# Side-chain substitutions in a minibinder against a putative NAD(P)H nitroreductase

A lone proline, set in a loop rich in lysines, marked the site examined here on a putative NAD(P)H nitroreductase from Bacillaceae. Variants of an 86-residue minibinder were ranked against this target in rounds, each compared with the baseline, the best design up to that point. All structures and effects on binding came from computation, and none was measured in an experiment.

Target sequence: MQLEQLIKDRRSITNYDTSKEISYKEIQELLDIAVWVPNHKMTQPWRFILIDGETKQKLGEINAKQGAKGAATAEEKEKKAEALKKKITDVPLWIAVVLEENTQMKFREEDYASASMLIQNFSLLAWEKGIGTIWKTNTLLENTDARELLQIRPGERNIGLLQVGFIGKQPKVKPRVPASERTTVLN

Starting binder sequence: GFRDLPEDLYDFLLTLDIDDFEPDMLEDMLEDHPDADLDAYFEELLSFPGFNLAEFGYQEYENYVVLADPETGQAYVAPIEAYYAQ

Predicted complex (target, then binder):
């Protein structure tokens, strides 16, 4: 597949084909390629946590506990908690992208930028294999029970929970504003 | 009512959180269910104790308004005409 077409075709995916199982080894092989990004001072501050099985079930329980508010009746509260758990457990695989936080603020931004490039590389590599991803940056990242469950240490920052699974339904392509409309040439 | 919605749309709306809200995901979900009666869903929400439209934050989009409870973060979707009919 040509690189241009791959970049244009890739979509964030939330609907998965669960008839196929995600191979942890294949994911690790894609991550081994994805880490080839520009990285000032070669800090390489990232590590990855693949989340499945019992740990995924527990993460779903934490999500339900954190979000169980605002329902109109006791029955609705119970249904909401169940749905919040399923929102986690129905995903074939989660990947936490964790950075060792640099003590110098300047390098934190550079490390985050490098890790963001890494995540995009991973999404493109996965897409080429028929695997969809979406990068989640919601409040679950900061939940202290979730951090403990995932063995994220003080001084480490979870910059994203990636949902990962074989593509089930592919959403429609949505156009981008051409970069030429926002480009200024200063000669 | 909203319990008459397709199960996946019902679960999606029930778990909608303003801190986790992505317009593209909502639009994709609604495209999967073009016949879903969102007016009935919104009308039923208005009948619930604790649903206080006047106290909720809102963000207007082309065809709908997203409402958020500032205390819980729970979000809701109103068809744009139904919202302004209130």
């Amino acid at each position: 597949m040509q690189l241009e077409q791959l970049i244009k075709d890739r979509r964030s995916i939330t609907n998965y084909d669960t008839s196929k199982e995600i191979s942890y080894k294949e994911i690790q092989e894609l991550l081994d390629i994805a880490v080839w990004v520009p990285n000032h001072k070669m800090t390489q501050p990232w590590r990855f946590i693949l989340i499945d099985g019992e740990t995924k079930q527990k993460l779903g329980e934490i999500n339900a506990k954190q979000g169980a508010k605002g329902a109109a009746t006791a029955e609705e509260k119970e249904k909401k908690a169940e749905a919040l758990k399923k929102k986690i457990t129905d995903v074939p695989l989660w990947i936490a992208v964790v950075l060792e936080e640099n003590t110098q603020m300047k390098f934190r931004e550079e490390d985050y930028a490098s890790a963001s490039m890494l995540i995009q590389n991973f999404s493109l590599l996965a897409w080429e294999k028929g695997i969809g991803t979406i990068w989640k940056t919601n409040t679950l990242l900061e939940n202290t029970d979730a951090r403990e469950l995932l063995q994220i240490r003080p001084g480490e920052r979870n910059i994203g929970l990636l949902q990962v699974g074989f593509i089930g339904k592919q959403p429609k392509v949505k156009p981008r504003v051409p970069a030429s409309e926002r480009t200024t040439v200063l000669n | 009512g909203f319990r008459d919605l397709p199960e996946d749309l019902y679960d999606f709306l029930l778990t909608l959180d303003i801190d986790d809200f992505e317009p593209d995901m909502l639009e994709d979900m609604l495209e999967d269910h073009p016949d879903a009666d969102l007016d009935a869903y919104f009308e039923e929400l208005l009948s619930f104790p604790g649903f206080n439209l006047a106290e909720f934050g809102y963000q207007e989009y082309e065809n709908y308004v997203v409402l958020a409870d500032p205390e819980t973060g729970q979000a809701y979707v109103a068809p744009i005409e139904a919202y302004y009919a209130q």

In the starting model, the binder's first helix lay against a target helix bearing K79, K80, A83 and L84. Its second helix faced the target loop containing K169, P171 and K174, and the segment between the two helices reached target I134, K136 and N138.

## Round 1: D28→M

The substitution D28→M, in the binder's second helix, had a positive predicted effect. Aspartate had rested against target P171, whereas methionine lay along K169, Q170 and P171. A nonpolar side chain probably suited the proline ring and the hydrocarbon parts of its neighbours better than a carboxylate did. Binder D24 also came against target P171, while binder D20 and T72 lost packing with target N138 and G70, respectively. The variant became the baseline.

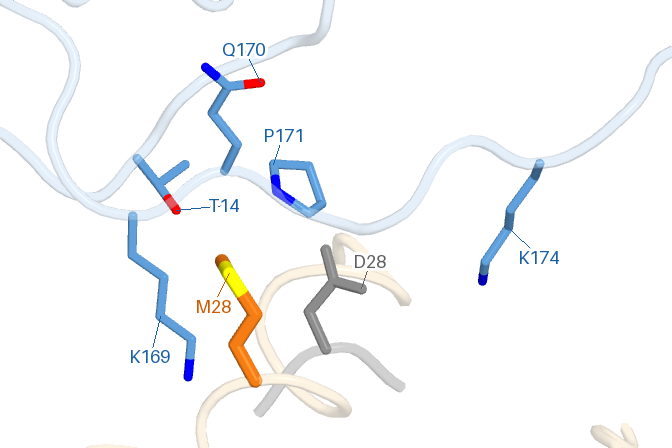
D28→M, with the old side chain in gray, the new one in orange, and target T14, K169, Q170, P171 and K174 in blue. In every panel, a dashed line is a polar contact in that particular model; the discussion ignores those that don't recur across predictions.

## Round 2: D11→E

Predicted binding was essentially unchanged by D11→E in the first helix. Aspartate had formed a salt bridge with target K79 and touched A83. The longer glutamate kept these partners and also paired with target K86. Exposed ion pairs often gain little over contact with water, which may explain the lack of benefit. D11 was retained.

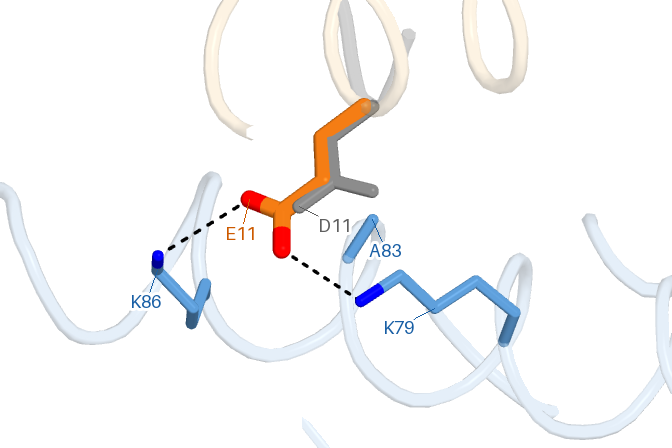
D11→E beside target K79, A83 and K86.

## Round 3: D11→I

At the same position, D11→I had a neutral predicted effect. Isoleucine gave up the salt bridge with target K79 and only grazed A83. Binder Y10 and L14 also lost contact with that lysine, as did binder T15 with the alanine. Position 11 apparently contributed little, although the contacts did not explain why the wider losses were tolerated. The baseline stood.

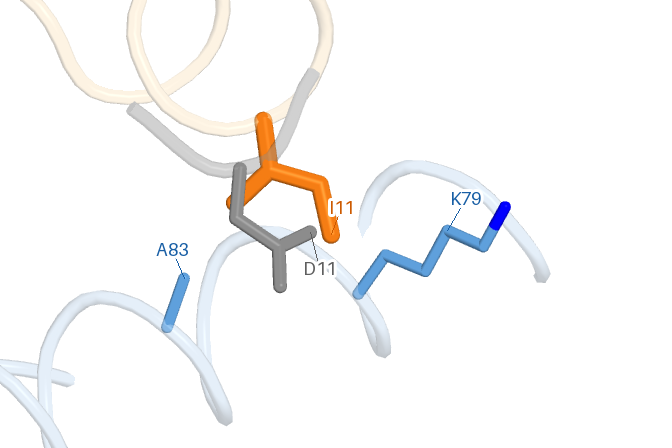
D11→I with target K79 and A83.

## Round 4: T15→Y

With T15→Y in the first helix, predicted binding was far weaker. Threonine had nestled against target A83, L84 and K87 and made hydrogen bonds with the lysine. The tyrosine variant could not be placed reliably on the target, so its contacts were unknown. A large aromatic ring plausibly did not fit where the helices approached closely, and the substitution was dropped.

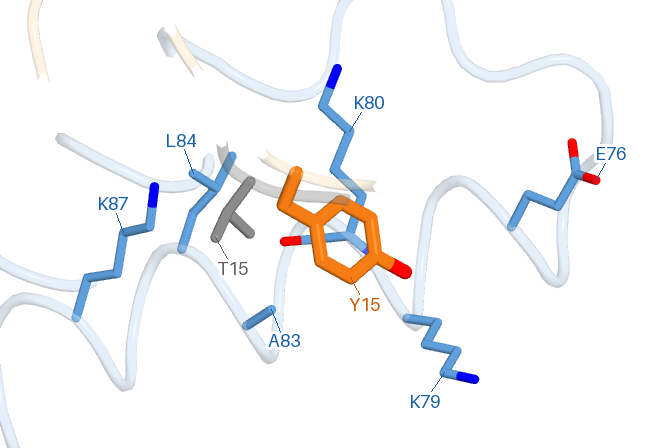
T15→Y with target E76, K79, K80, A83, L84 and K87.

## Round 5: R3→H

R3→H, in the binder's N-terminal loop, left predicted binding about the same. Although arginine had paired with target E75 in the starting model, it only brushed that residue in the baseline. Histidine found no lasting partner. There was probably little interaction to lose, and R3 stayed.

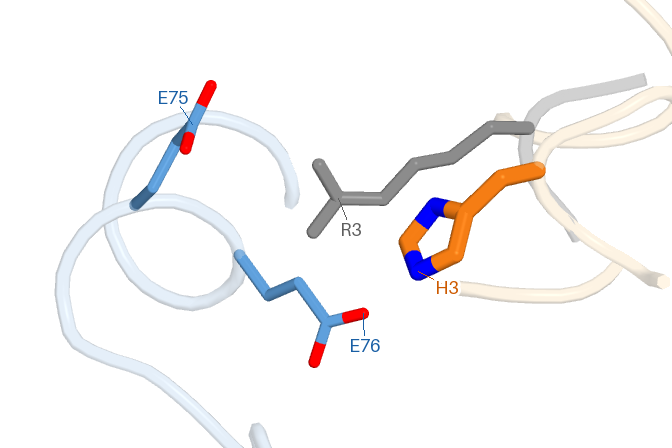
R3→H with target E75 and E76.

## Round 6: Q59→I

The predicted effect of Q59→I, in the binder's first strand, was neutral. Neither glutamine nor isoleucine engaged the target. Isoleucine generally suits strands, but any benefit to the fold did not show in the ranking, and the substitution was not carried forward.

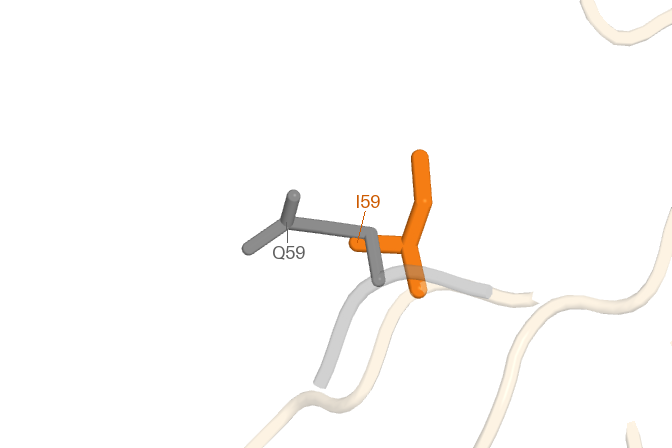
Q59→I, with no target residue near enough to be drawn.

## Round 7: D24→M

The variant carrying D24→M in the second helix was expected to be a weaker binder. Aspartate had lain against target P171 while forming a salt bridge with K174. Methionine touched both residues but could not pair with the lysine's charge. Nonpolar contact seemed an inadequate replacement for that ion pair, and the baseline kept D24.

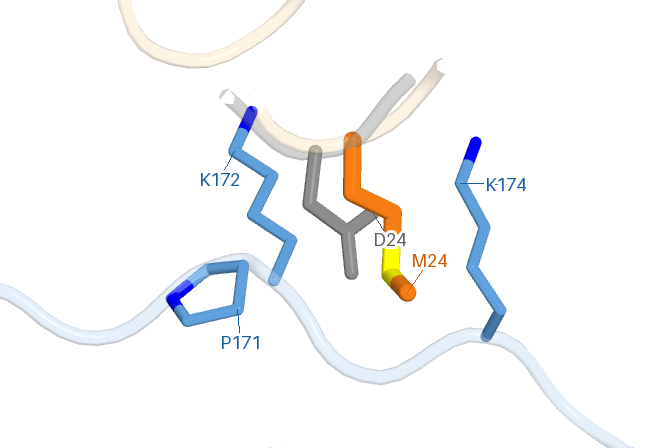
D24→M beside target P171, K172 and K174.

## Round 8: T15→E

T15→E had a negative predicted effect. Glutamate preserved the packing against target A83, L84 and K87 and replaced threonine's hydrogen bonds to K87 with a salt bridge. Binder D20 also paired with that lysine, and binder T72 met target K69. The cost of holding a carboxylate against a nonpolar patch may have outweighed these gains. T15 remained in place.

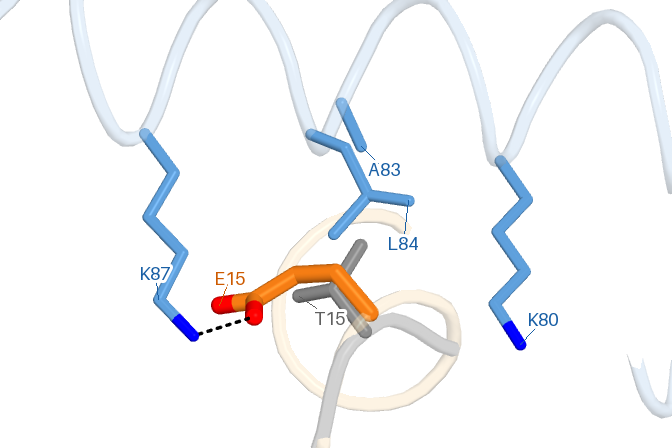
T15→E with target K80, A83, L84 and K87.

## Round 9: R3→E

Reversing a charge with R3→E made no appreciable difference to predicted binding. Arginine's marginal contact with target E75 disappeared, and glutamate formed no persistent replacement, while binder D20 regained its packing against target N138. Tolerance of either charge suggested that position 3 mattered little. The baseline was unchanged.

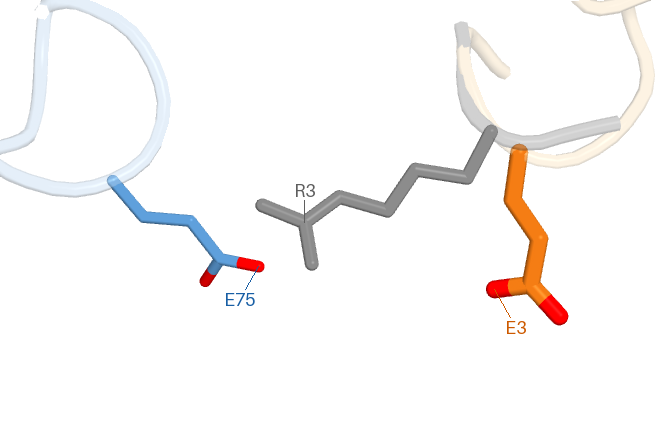
R3→E with target E75.

## Round 10: T15→D

The T15→D variant was expected to be a much weaker binder and was set aside. Where threonine had fitted against target A83, L84 and K87, aspartate gave no dependable model of the complex. Since the two side chains are similar in size, bulk was an unlikely cause. Aspartate may instead have held its charge close to the nonpolar patch, with less reach than glutamate toward the lysine's amino group.

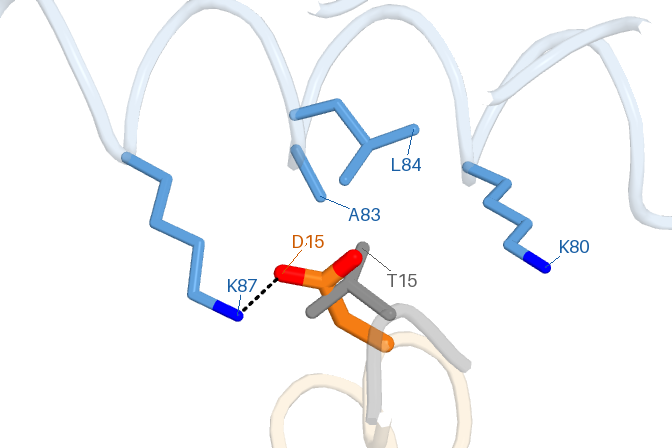
T15→D with target K80, A83, L84 and K87.

## Round 11: M25→E

Predicted binding was stronger with M25→E in the second helix. Glutamate rested on target T14, as methionine had, so the local contact did not explain the gain. Elsewhere, binder D20 acquired a salt bridge with target K87 and packing against N138, while binder T15 lost a backbone hydrogen bond to the same lysine. The new D20 contacts, or added negative charge near a lysine-rich surface, may have helped. E25 entered the baseline.

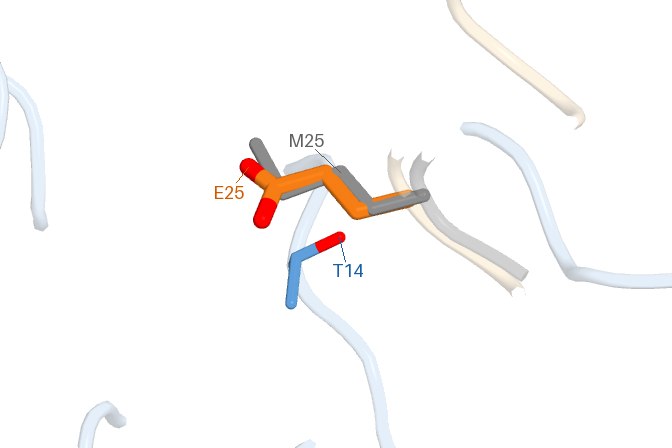
M25→E beside target T14.

## Round 12: F48→R

F48→R, in a binder loop, produced a positive predicted effect. Phenylalanine had touched target A72 in the starting model but made no consistent contact in the baseline. Arginine lay against A72 and formed a salt bridge with target E76. Its long stem and charged tip appeared to suit this acidic spot in a largely basic site, and R48 was carried forward.

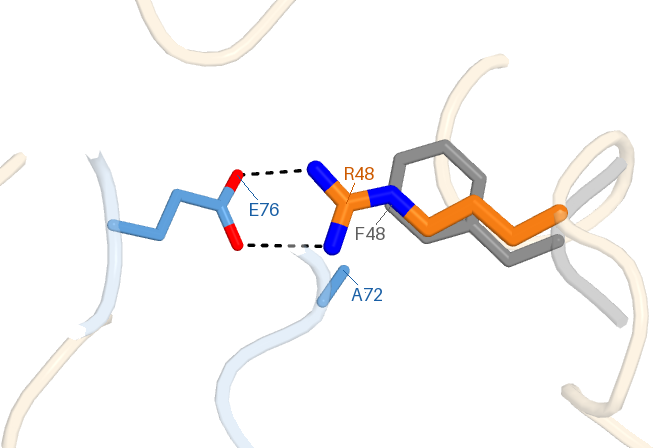
F48→R with target A72 and E76.

## Round 13: D24→Y

D24→Y made predicted binding weaker. Tyrosine stayed against target P171 and reached S12, touching it and hydrogen bonding to its backbone, but aspartate's salt bridge with target K174 was gone. So were the bridges from binder D20 to target K87 and from binder E22 to target K136. Together with the methionine result, this suggested that position 24 needed its negative charge. D24 was kept.

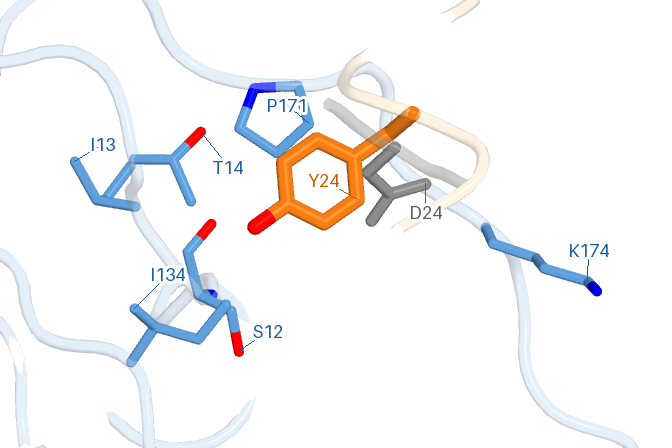
D24→Y with target S12, I13, T14, I134, P171 and K174.

## Round 14: A85→Q

With A85→Q in its fourth helix, the binder was expected to bind about as well as before. Neither alanine nor the longer, polar glutamine made sustained contact with the target, consistent with a position outside the interface. The substitution was not adopted.

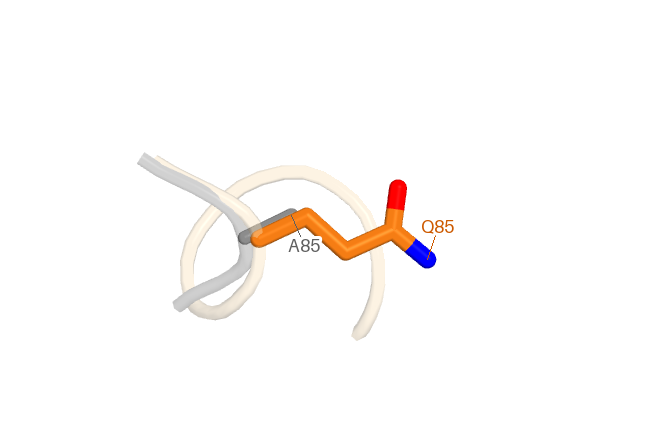
A85→Q, with no target residue close enough to appear.

## Round 15: D19→S/M28→L

The pair D19→S/M28→L had a neutral predicted effect. In the loop after the binder's first helix, D19 had skimmed target N138 and T139, and serine skimmed only N138. Leucine at binder position 28 kept methionine's contact with target K169 but lost that with P171. Another nonpolar residue thus seemed acceptable there, although opposing effects of the two substitutions could not be excluded. Neither was retained.

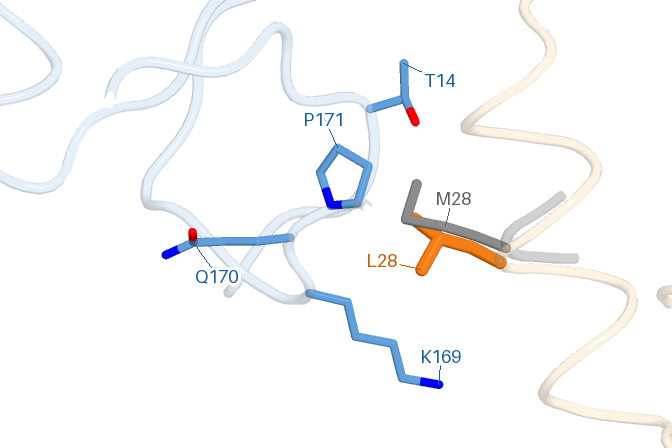
M28→L with target T14, K169, Q170 and P171.

## Round 16: M29→L/L45→M

The variant with M29→L/L45→M, in the second and third helices, was expected to be a stronger binder. Neither position engaged the target before or after the change. Binder L14 gained contact with target E76, while binder D11 lost its salt bridge to target K79 and binder T15 its packing against target K87. Repacking within the binder may have adjusted the interface, but the contacts gave no clear explanation, and neither substitution could be credited alone. Both joined the baseline.

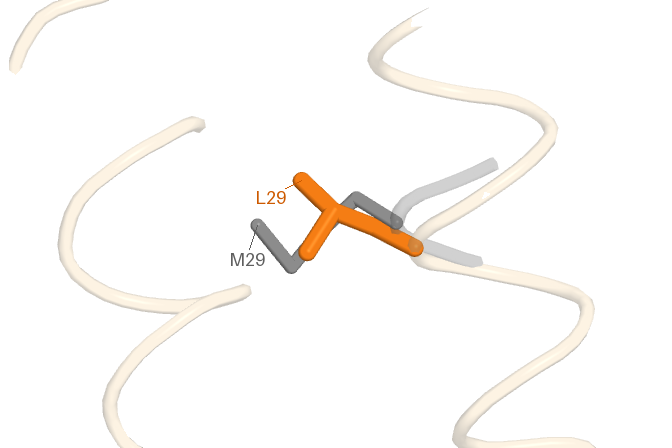
M29→L, with no target residue within drawing range.

## Round 17: Y10→F/T15→I

Predicted binding held roughly level with Y10→F/T15→I in the first helix. Phenylalanine leaned on target K79 as tyrosine had. Isoleucine kept threonine's contacts with target K80, A83 and L84 and added K87, while binder D20 exchanged packing against target N138 for a backbone hydrogen bond with K136. Being uncharged and β-branched like threonine, isoleucine plausibly fitted the same space, though it was not tested alone. The baseline was left as it was.

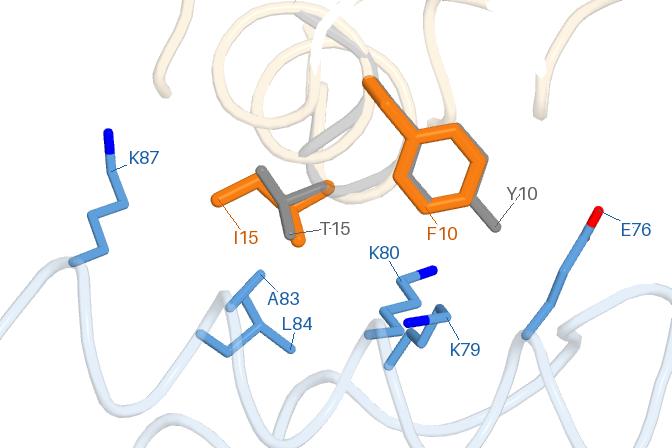
Y10→F/T15→I with target E76, K79, K80, A83, L84 and K87.

## The combined design: M25→E/D28→M/M29→L/L45→M/F48→R

The best design overall was the baseline established in round 16. Its predicted binding was far stronger than that of the starting binder, and its interface was modelled with confidence.

Final binder sequence: GFRDLPEDLYDFLLTLDIDDFEPDELEMLLEDHPDADLDAYFEEMLSRPGFNLAEFGYQEYENYVVLADPETGQAYVAPIEAYYAQ

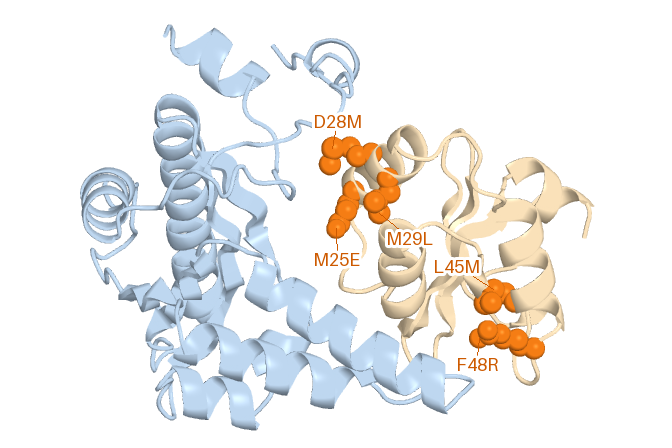
The whole final complex, with the target in pale blue, the binder in pale orange and the side chains that differ from the start as orange spheres.

## What the predictions favored

The predictions favored an acidic binder face opposite the target's lysines. In the final model, binder D20 paired with target K87 and K136, binder E22 with K136, binder D24 and E27 with K174, binder E31 with K172, and binder D32 with K169. Of these acids only D24 was varied, and it outranked both uncharged replacements. Glutamate was also preferred to methionine at binder position 25, though it made no salt bridge of its own. Opposite target E76 the charge preference reversed, favoring arginine at binder position 48.

Nonpolar patches called for uncharged partners. Methionine at binder position 28 suited target K169 and P171, and leucine appeared tolerable. Binder Y10, L14 and T15 supplied much of the packing against the target helix, where position 15 was best served by a compact, uncharged side chain facing target A83 and L84. Away from the contact surface, binder L29 and M45 were favored as a pair, whereas positions 3, 11, 59 and 85 were indifferent to the substitutions tried.

The predictions argued against an aromatic ring or an acid at binder position 15, and against trading the charge of D24 for more packing. An added contact was not enough by itself: even a new salt bridge could leave predicted binding unchanged or accompany a decline.